The target is Delta-endotoxin CytB from the Fusarium sambucinum species complex.

Target sequence: MSDETATKFETVSDLPPSLAAAASQMVQYAGTCVELETDEVTKQDKRRFDWPSFKNCFDNYGGIDLAMLDYKEFTISRSEIDLSTMVQRIVESFVREFNIIGYENVTTLLRTTIEKTFTNLEEKSSNECLYFSKSAGGQGSFWEYSVHIAVPNPSSANSFHSFITTIKLEADVSDQSDWWGLTGSSRKKFSATMNGMKFEVEEGFKN

Starting nanobody, numbered sequentially along the chain: DVQLVESGGGLVQPGGSLRLSCAASESISSNVWMAWYRQGPGEQRELVAVIKSGGTTIYADSVKGRFTISRDNAKNMVYLLMSNLRPEDTAVYYCNRLRGGPWGQGTQVTVSS

Computed backbone of the complex, before any changes:
Amino acid sequence: MSDETATKFETVSDLPPSLAAAASQMVQYAGTCVELETDEVTKQDKRRFDWPSFKNCFDNYGGIDLAMLDYKEFTISRSEIDLSTMVQRIVESFVREFNIIGYENVTTLLRTTIEKTFTNLEEKSSNECLYFSKSAGGQGSFWEYSVHIAVPNPSSANSFHSFITTIKLEADVSDQSDWWGLTGSSRKKFSATMNGMKFEVEEGFKN
Amino acid sequence: DVQLVESGGGLVQPGGSLRLSCAASESISSNVWMAWYRQGPGEQRELVAVIKSGGTTIYADSVKGRFTISRDNAKNMVYLLMSNLRPEDTAVYYCNRLRGGPWGQGTQVTVSS
Repeated sequence: MSDETATKFETVSDLPPSLAAAASQMVQYAGTCVELETDEVTKQDKRRFDWPSFKNCFDNYGGIDLAMLDYKEFTISRSEIDLSTMVQRIVESFVREFNIIGYENVTTLLRTTIEKTFTNLEEKSSNECLYFSKSAGGQGSFWEYSVHIAVPNPSSANSFHSFITTIKLEADVSDQSDWWGLTGSSRKKFSATMNGMKFEVEEGFKN
Repeated sequence: DVQLVESGGGLVQPGGSLRLSCAASESISSNVWMAWYRQGPGEQRELVAVIKSGGTTIYADSVKGRFTISRDNAKNMVYLLMSNLRPEDTAVYYCNRLRGGPWGQGTQVTVSS
């Protein structure tokens, strides 16, 4: 159970050691809130991120040693650009929308993590933090990538900010295998939708 | 920043009731957990009640069974219905996001025996 839940989010963090246990507990709890569904073709369970169900799961948490502070959805409109440029825009959007200013090592790690993921999709396609689907209307496809971002709380040494996020990267590509071989210089008609839920988490948080 | 304006406080006898209101200056997403706090004379501000995005509520032990928090997202309002008031409930009451800030002016509740 704990191993399965740990693989549902890629973690990007820079926290003092005193907060590491609570950050691990946060990822584990968030992982228990992610539903699985059976792929009708392969008969294998695949992760499906459903934001209403995810929020309800946190509503049922009985303590106050975490608090939901914000939820945002933001988009980057379709544009013909290379992958590295789209990834940079995604990271800049997270920094701007969640005010993650002053954490350059985290944002650099986030950028490299996202780019490595999308340039290694064939190898990573079975990871529970990734979900492939065709776009509505059949004109493209997307990968949804789940990332946990954790940074210190500038107002308290005894808590941190935790962002549970999804990145849905869409391209003008029909099939899953057409995503193989992407590089940072690959140009597609990319668009992105990001969702993020911001929490404050206390040092002593334990699920 | 969202500004929050508390109202509905006043002077009430022990055993009485009051309904506090909190108006937000901008729309507050239904996803944000909201809370009421209070600060008595010479005391630290303490959490009184929480309402989560799905309507789940949490109360401080000292007010459980007597206070009810609610929200009306269409009107951008949060409420605290206080019943069976006691002198120790005397405080300035504030609403905010759970673990948010900045704080508004609050609304004074005085329960005089």

All structures and effects described here are computed by a model, and none has been confirmed by experiment.

What does Leu98→His, in the binder's CDR3, do to the starting design?

Result: Predicted binding is weaker, so the starting design remains the reference. Leu98 rests against Ala67 on a target strand, whereas the histidine variant cannot be placed with confidence. A polar ring may be a poor replacement for that hydrophobic contact in this sequence.

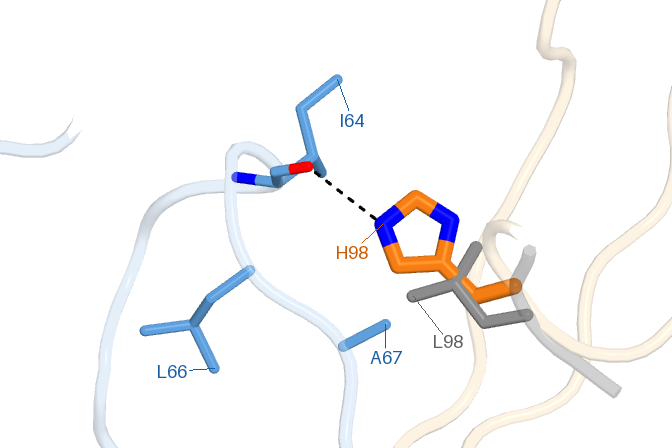
Leu98→His near target Ile64, Leu66 and Ala67, with the old side chain gray, the new one orange and target residues blue. In every panel, a dashed line is a polar contact in that particular model; a bond that most other predictions lack is treated as absent in the text.

How does the binder fare with Ile58→Arg + Arg97→Leu, in CDR2 and CDR3?

Result: It comes out behind in the prediction, and both substitutions are dropped. Binder Ile58 lies against Ile64 in a target loop, while Arg97 has no lasting contact. The variant's position is uncertain. Putting a charge beside a hydrophobic residue is a plausible cost, but the two effects cannot be separated.

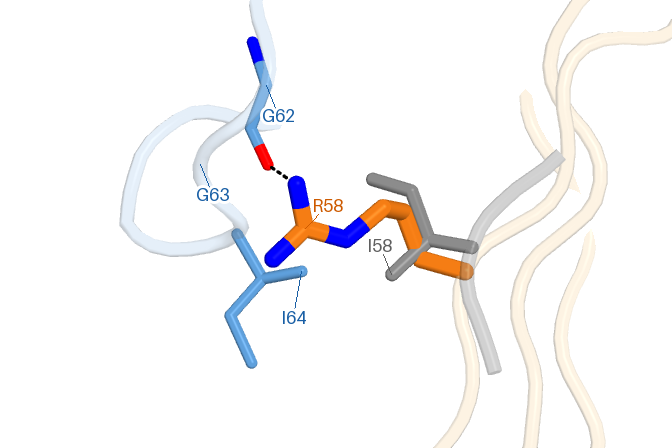
Ile58→Arg beside target Gly62, Gly63 and Ile64.

What follows from Asn31→Tyr + Thr56→Tyr, in CDR1 and CDR2?

Result: The variant is less likely to bind, by the model, and is set aside. Binder Asn31 hydrogen-bonds to target Lys55 and also touches Met68 and Tyr71, while Thr56 hydrogen-bonds to the backbone of target Asp59. No reliable arrangement emerges with the tyrosines, either of which might be too bulky.

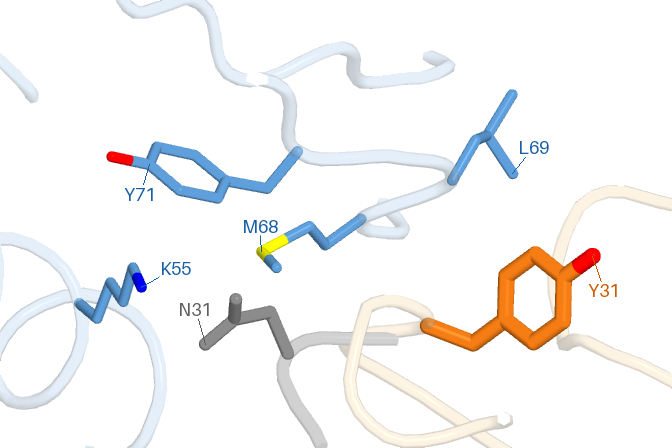
Asn31→Tyr, overlaid on the reference pose, with target Lys55, Met68, Leu69 and Tyr71.

What is the effect of Thr56→His alone?

Result: Predicted affinity is essentially unchanged, and the reference keeps threonine. Histidine gives up the hydrogen bond to the backbone of target Asp59 and only grazes that helix residue. The bond therefore seems to contribute little.

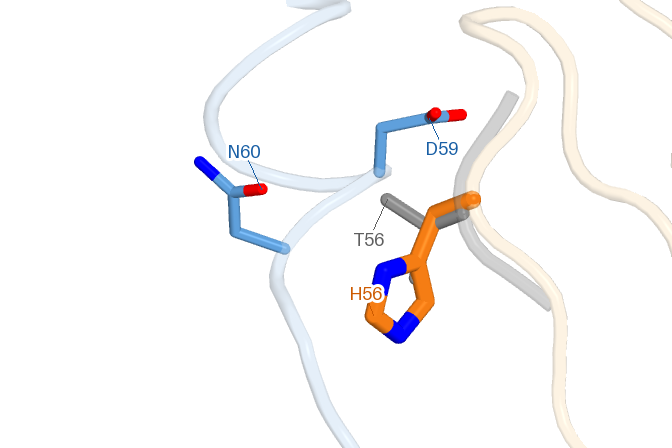
Thr56→His next to target Asp59 and Asn60.

How does Leu98→Thr + Arg99→Asn, in CDR3, compare with the reference?

Result: Predicted affinity decreases, and the pair is discarded. Besides the contact of Leu98 with target Ala67, the reference has Arg99 hydrogen-bonding to the target's Ile64 backbone, lying along Ala67 and Glu200, and forming a salt bridge with Glu202. The variant has no dependable placement. Short, neutral asparagine cannot make that salt bridge, although threonine may share the blame.

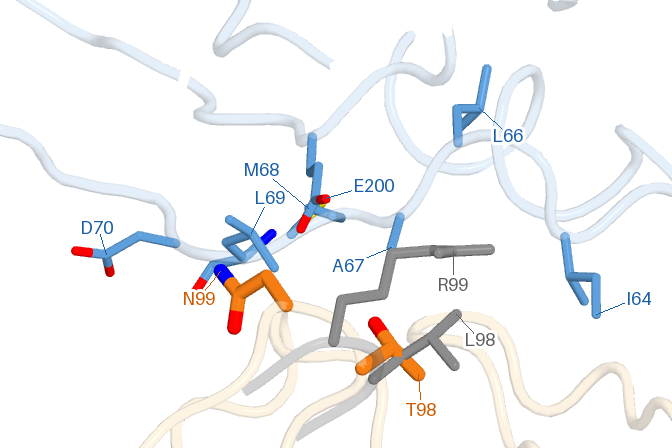
Leu98→Thr + Arg99→Asn, overlaid on the reference pose, with target Ile64, Leu66 to Asp70 and Glu200.

What happens with Asn31→Ser + Gly100→Ser, in CDR1 and CDR3?

Result: This design comes out ahead in the prediction and becomes the reference. Ser31 keeps the hydrogen bond to target Lys55 and the contact with Met68, but no longer leans on Tyr71. Position 100 has no stable contact before or after. Elsewhere, binder Trp33 gains a hydrogen bond to target Asp59. A smaller residue at 31 may let CDR1 settle better, or Ser100 may stiffen CDR3; the step does not distinguish them.

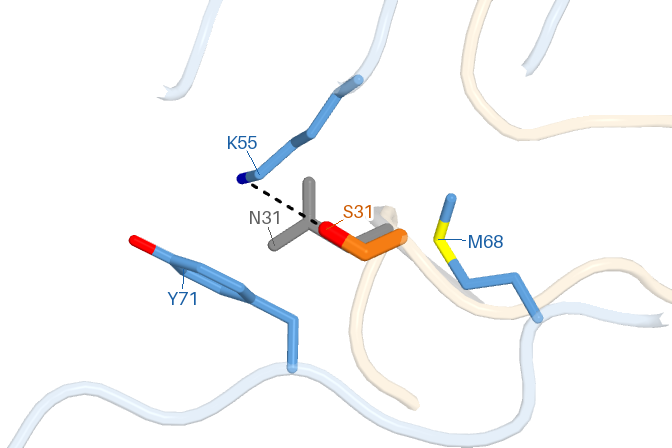
Asn31→Ser with target Lys55, Met68 and Tyr71.

Where does Ser31→Arg + Val50→Leu, in CDR1 and CDR2, leave the design?

Result: Predicted binding is much weaker, so neither is kept. Ser31 hydrogen-bonds to target Lys55, Val50 only brushes target Ile64, and the model finds no convincing placement once they are replaced. Arginine would bring a positive charge close to the lysine, and leucine could crowd its neighbors. Either might explain the loss.

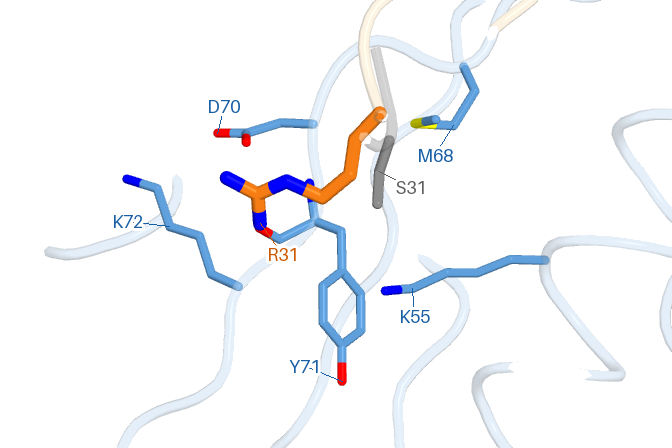
Ser31→Arg among target Lys55, Met68, Asp70, Tyr71 and Lys72.

What does the model make of Val50→Ala + Arg99→Tyr?

Result: The variant falls far behind in the prediction, and the reference stands. Val50 has little contact to lose, but in this reference Arg99 forms salt bridges with target Glu200 and Glu202. The variant cannot be positioned reliably. Removing the positive charge from this acidic patch is the likelier cause, though Ala50 is not tested alone.

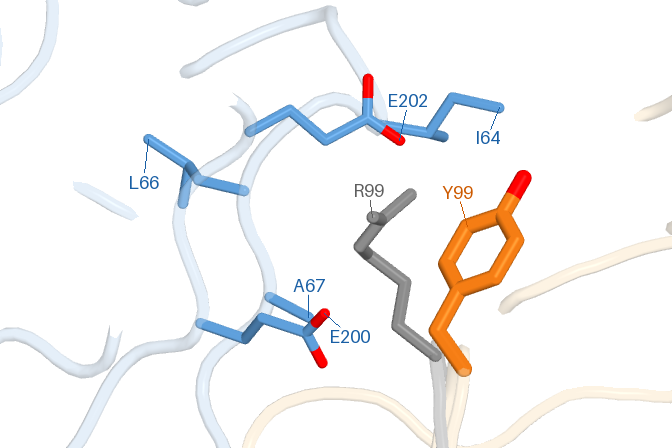
Arg99→Tyr, overlaid on the reference pose, with target Ile64, Leu66, Ala67, Glu200 and Glu202.

What does Leu98→His do in the reference that carries Ser31 and Ser100?

Result: Predicted affinity increases, and His98 is carried forward. Where leucine touches target Ala67, histidine lies against Leu69, further along the strand. Binder Lys52 gains a hydrogen bond to the target's Asp59 backbone, binder Ile58 meets target Gly62, and the Arg99 backbone hydrogen-bonds to target Glu200. The same substitution comes out behind in the starting design, so its value depends on one or both serines, perhaps through the way CDR3 sits.

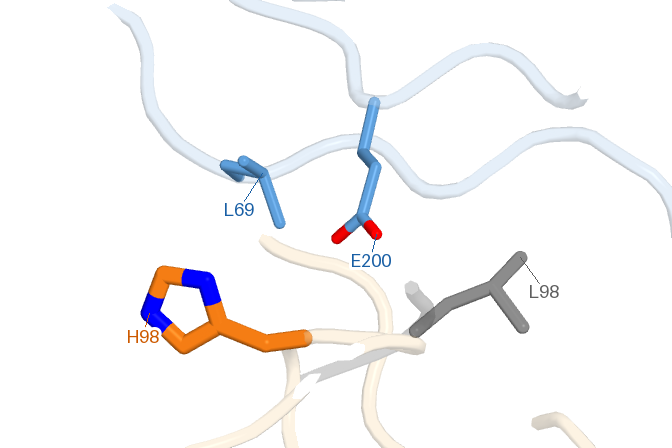
Leu98→His, with the earlier binder overlaid on the new pose, beside target Leu69 and Glu200.

How does Thr56→Ile, in CDR2, affect the design?

Result: By the model, the variant is more likely to bind, and it takes over as the reference. Thr56 by now makes only glancing contact with target Asp59, whereas isoleucine sits against it. Binder Arg97 also gains a hydrogen bond to the backbone of target Leu69. Since histidine made no difference here earlier, a branched aliphatic side chain appears to cover this helix surface better than the polar ones do.

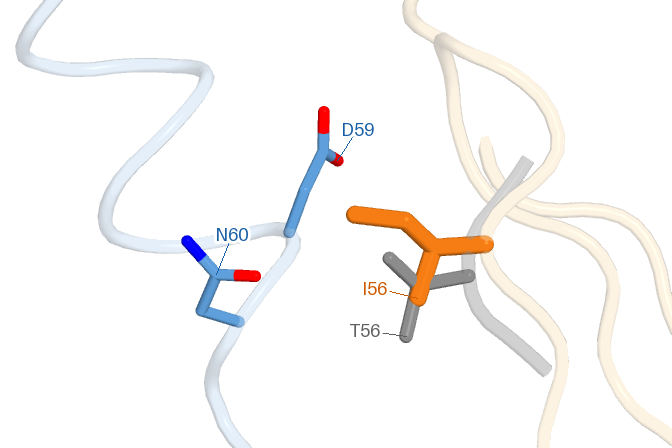
Thr56→Ile beside target Asp59 and Asn60.

What comes of Ile28→Leu + Arg99→Lys, in CDR1 and CDR3?

Result: Predicted binding is stronger, and both substitutions enter the reference. Neither residue at 28 contacts the target consistently. Lys99 preserves arginine's contacts, including the hydrogen bonds to target Ile64 and Glu200 and the Glu202 salt bridge, and adds packing against Asp65, Leu66 and Glu200. Binder Val32 and Arg97 lose their contacts with target Leu69. The slimmer lysine may nestle more closely while keeping the charge, but an indirect contribution from Leu28 cannot be excluded.

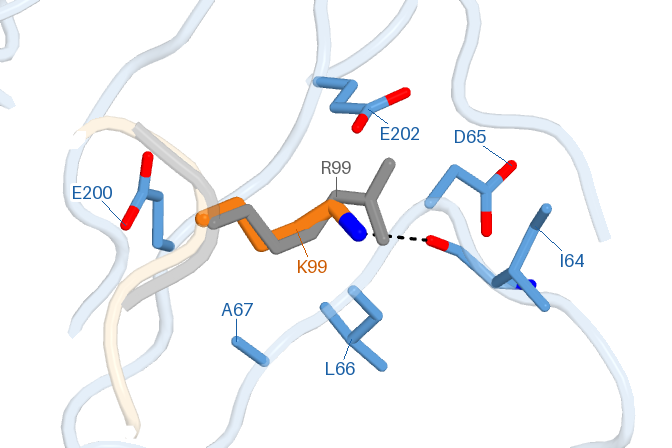
Arg99→Lys with target Ile64, Asp65, Leu66, Ala67, Glu200 and Glu202.

What is the outcome of Arg97→Tyr, in CDR3?

Result: The two designs are about level in the prediction, so Arg97 stays. Arginine only skims target Ala67 and Leu69, while tyrosine rests against Leu69. The added contact brings no evident benefit, possibly because binder His98 already covers that leucine.

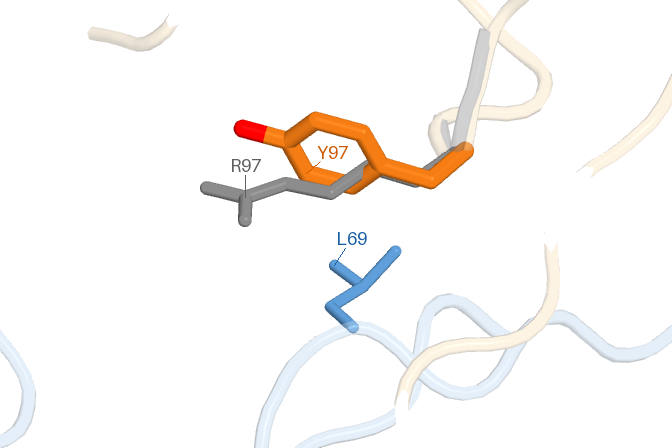
Arg97→Tyr next to target Leu69.

How does the binder respond to Lys52→His + Lys99→Arg, in CDR2 and CDR3?

Result: Predicted affinity decreases sharply, and both lysines are retained. Lys52 hydrogen-bonds to the backbone of target Phe58, Asp59 and Tyr61, where the helix gives way to a loop, and Lys99 pairs with target Glu202. The variant's binding arrangement is unresolved. Earlier references accommodate Arg99, so suspicion falls on His52, which is shorter and mostly uncharged and probably cannot serve those backbone carbonyls. Its effect is not isolated, however.

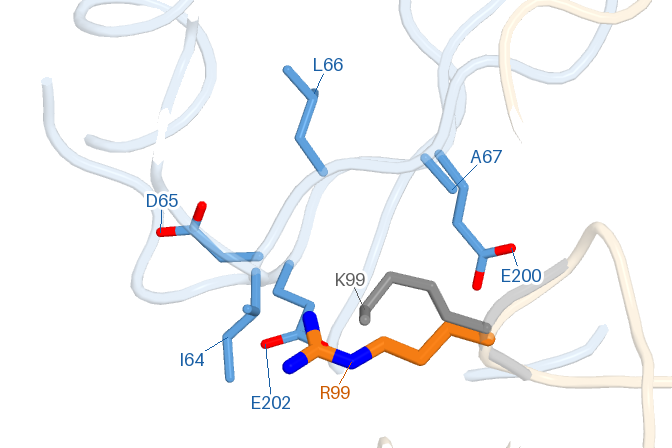
Lys99→Arg, overlaid on the reference pose, with target Ile64 to Ala67, Glu200 and Glu202.

What does Trp33→Tyr, in CDR1, change?

Result: The variant is far less likely to bind, by the model, and Trp33 remains. Tryptophan packs against target Phe58, Leu66, Ala67 and Met68, hydrogen-bonds to Asp59 and pairs its backbone with that of Met68. Tyrosine keeps much of this and adds hydrogen bonds to the target's Phe58 and Asp59 backbone, while binder Ile58 regains target Ile64. However, the packing against target Phe58 and Leu66 is lost. Filling this hydrophobic site with the larger ring seems to matter more than extra polar bonds.

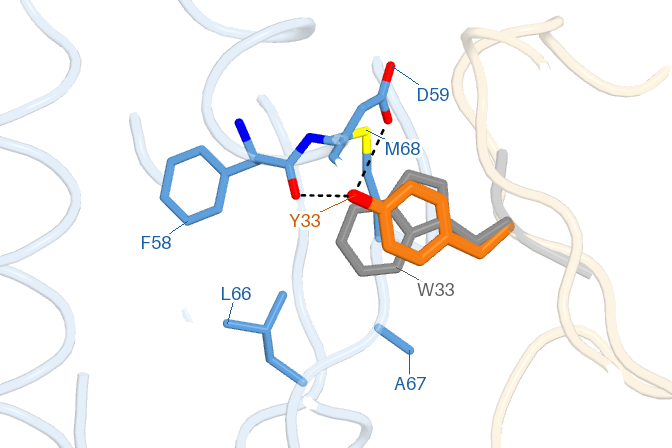
Trp33→Tyr with target Phe58, Asp59, Leu66, Ala67 and Met68.

How does Ser31→Asn + His98→Phe, in CDR1 and CDR3, fare?

Result: Predicted binding is much weaker, and the pair is not adopted. In the reference, Ser31 now lies only loosely near target Lys55, Met68 and Tyr71, and His98 rests on Leu69. The model cannot settle on a placement for the variant. The contacts do not explain so large a loss, since phenylalanine should suit a leucine and asparagine is present in the starting design. An interplay between the two positions is possible.

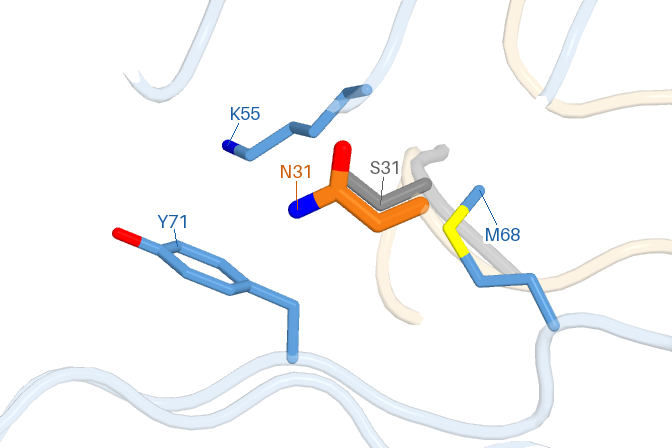
Ser31→Asn near target Lys55, Met68 and Tyr71.

The best design overall carries Ile28→Leu + Asn31→Ser + Thr56→Ile + Leu98→His + Arg99→Lys + Gly100→Ser. It comes out far ahead of the start in the prediction, with a confidently modelled interface.

Final sequence: DVQLVESGGGLVQPGGSLRLSCAASESLSSSVWMAWYRQGPGEQRELVAVIKSGGITIYADSVKGRFTISRDNAKNMVYLLMSNLRPEDTAVYYCNRHKSGPWGQGTQVTVSS

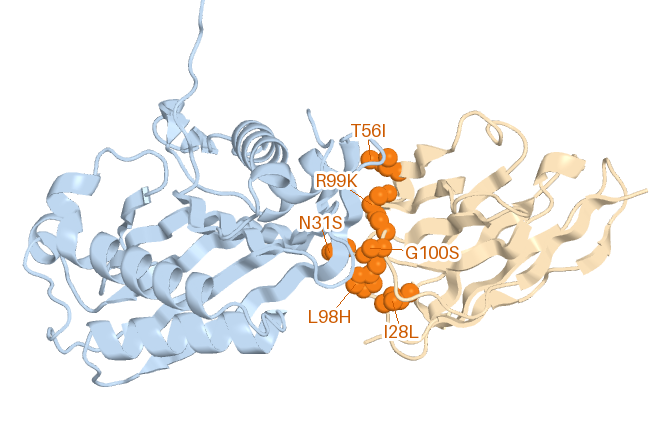
The whole final complex, with the target pale blue, the binder pale orange and the side chains that differ from the start as orange spheres.

On this target, the predictions favor tryptophan at binder position 33, spanning the hydrophobic site around target Phe58, Leu66 and Met68. They favor a long, positively charged side chain at 99, with lysine in the best design, facing target Glu200 and Glu202. Lys52 supplies hydrogen bonds to the backbone at the end of the target helix, while binder Ser53 bonds to target Asp59.

Around these anchors, the favored design has a branched aliphatic residue at 56 against target Asp59 and Asn60, and hydrophobic Leu47 and Ile58 against the target loop at Ile64 and Gly62. His98 suits target Leu69 once the small serines at 31 and 100 are present, and Ser100 ends up hydrogen-bonded to target Asn153 and Glu200.

The clearest thing to avoid is shrinking Trp33 to tyrosine. On the weaker evidence of paired substitutions, the predictions also disfavor removing the charge at 99, replacing Lys52 with histidine, placing bulky residues at 31 and putting arginine at binder position 58.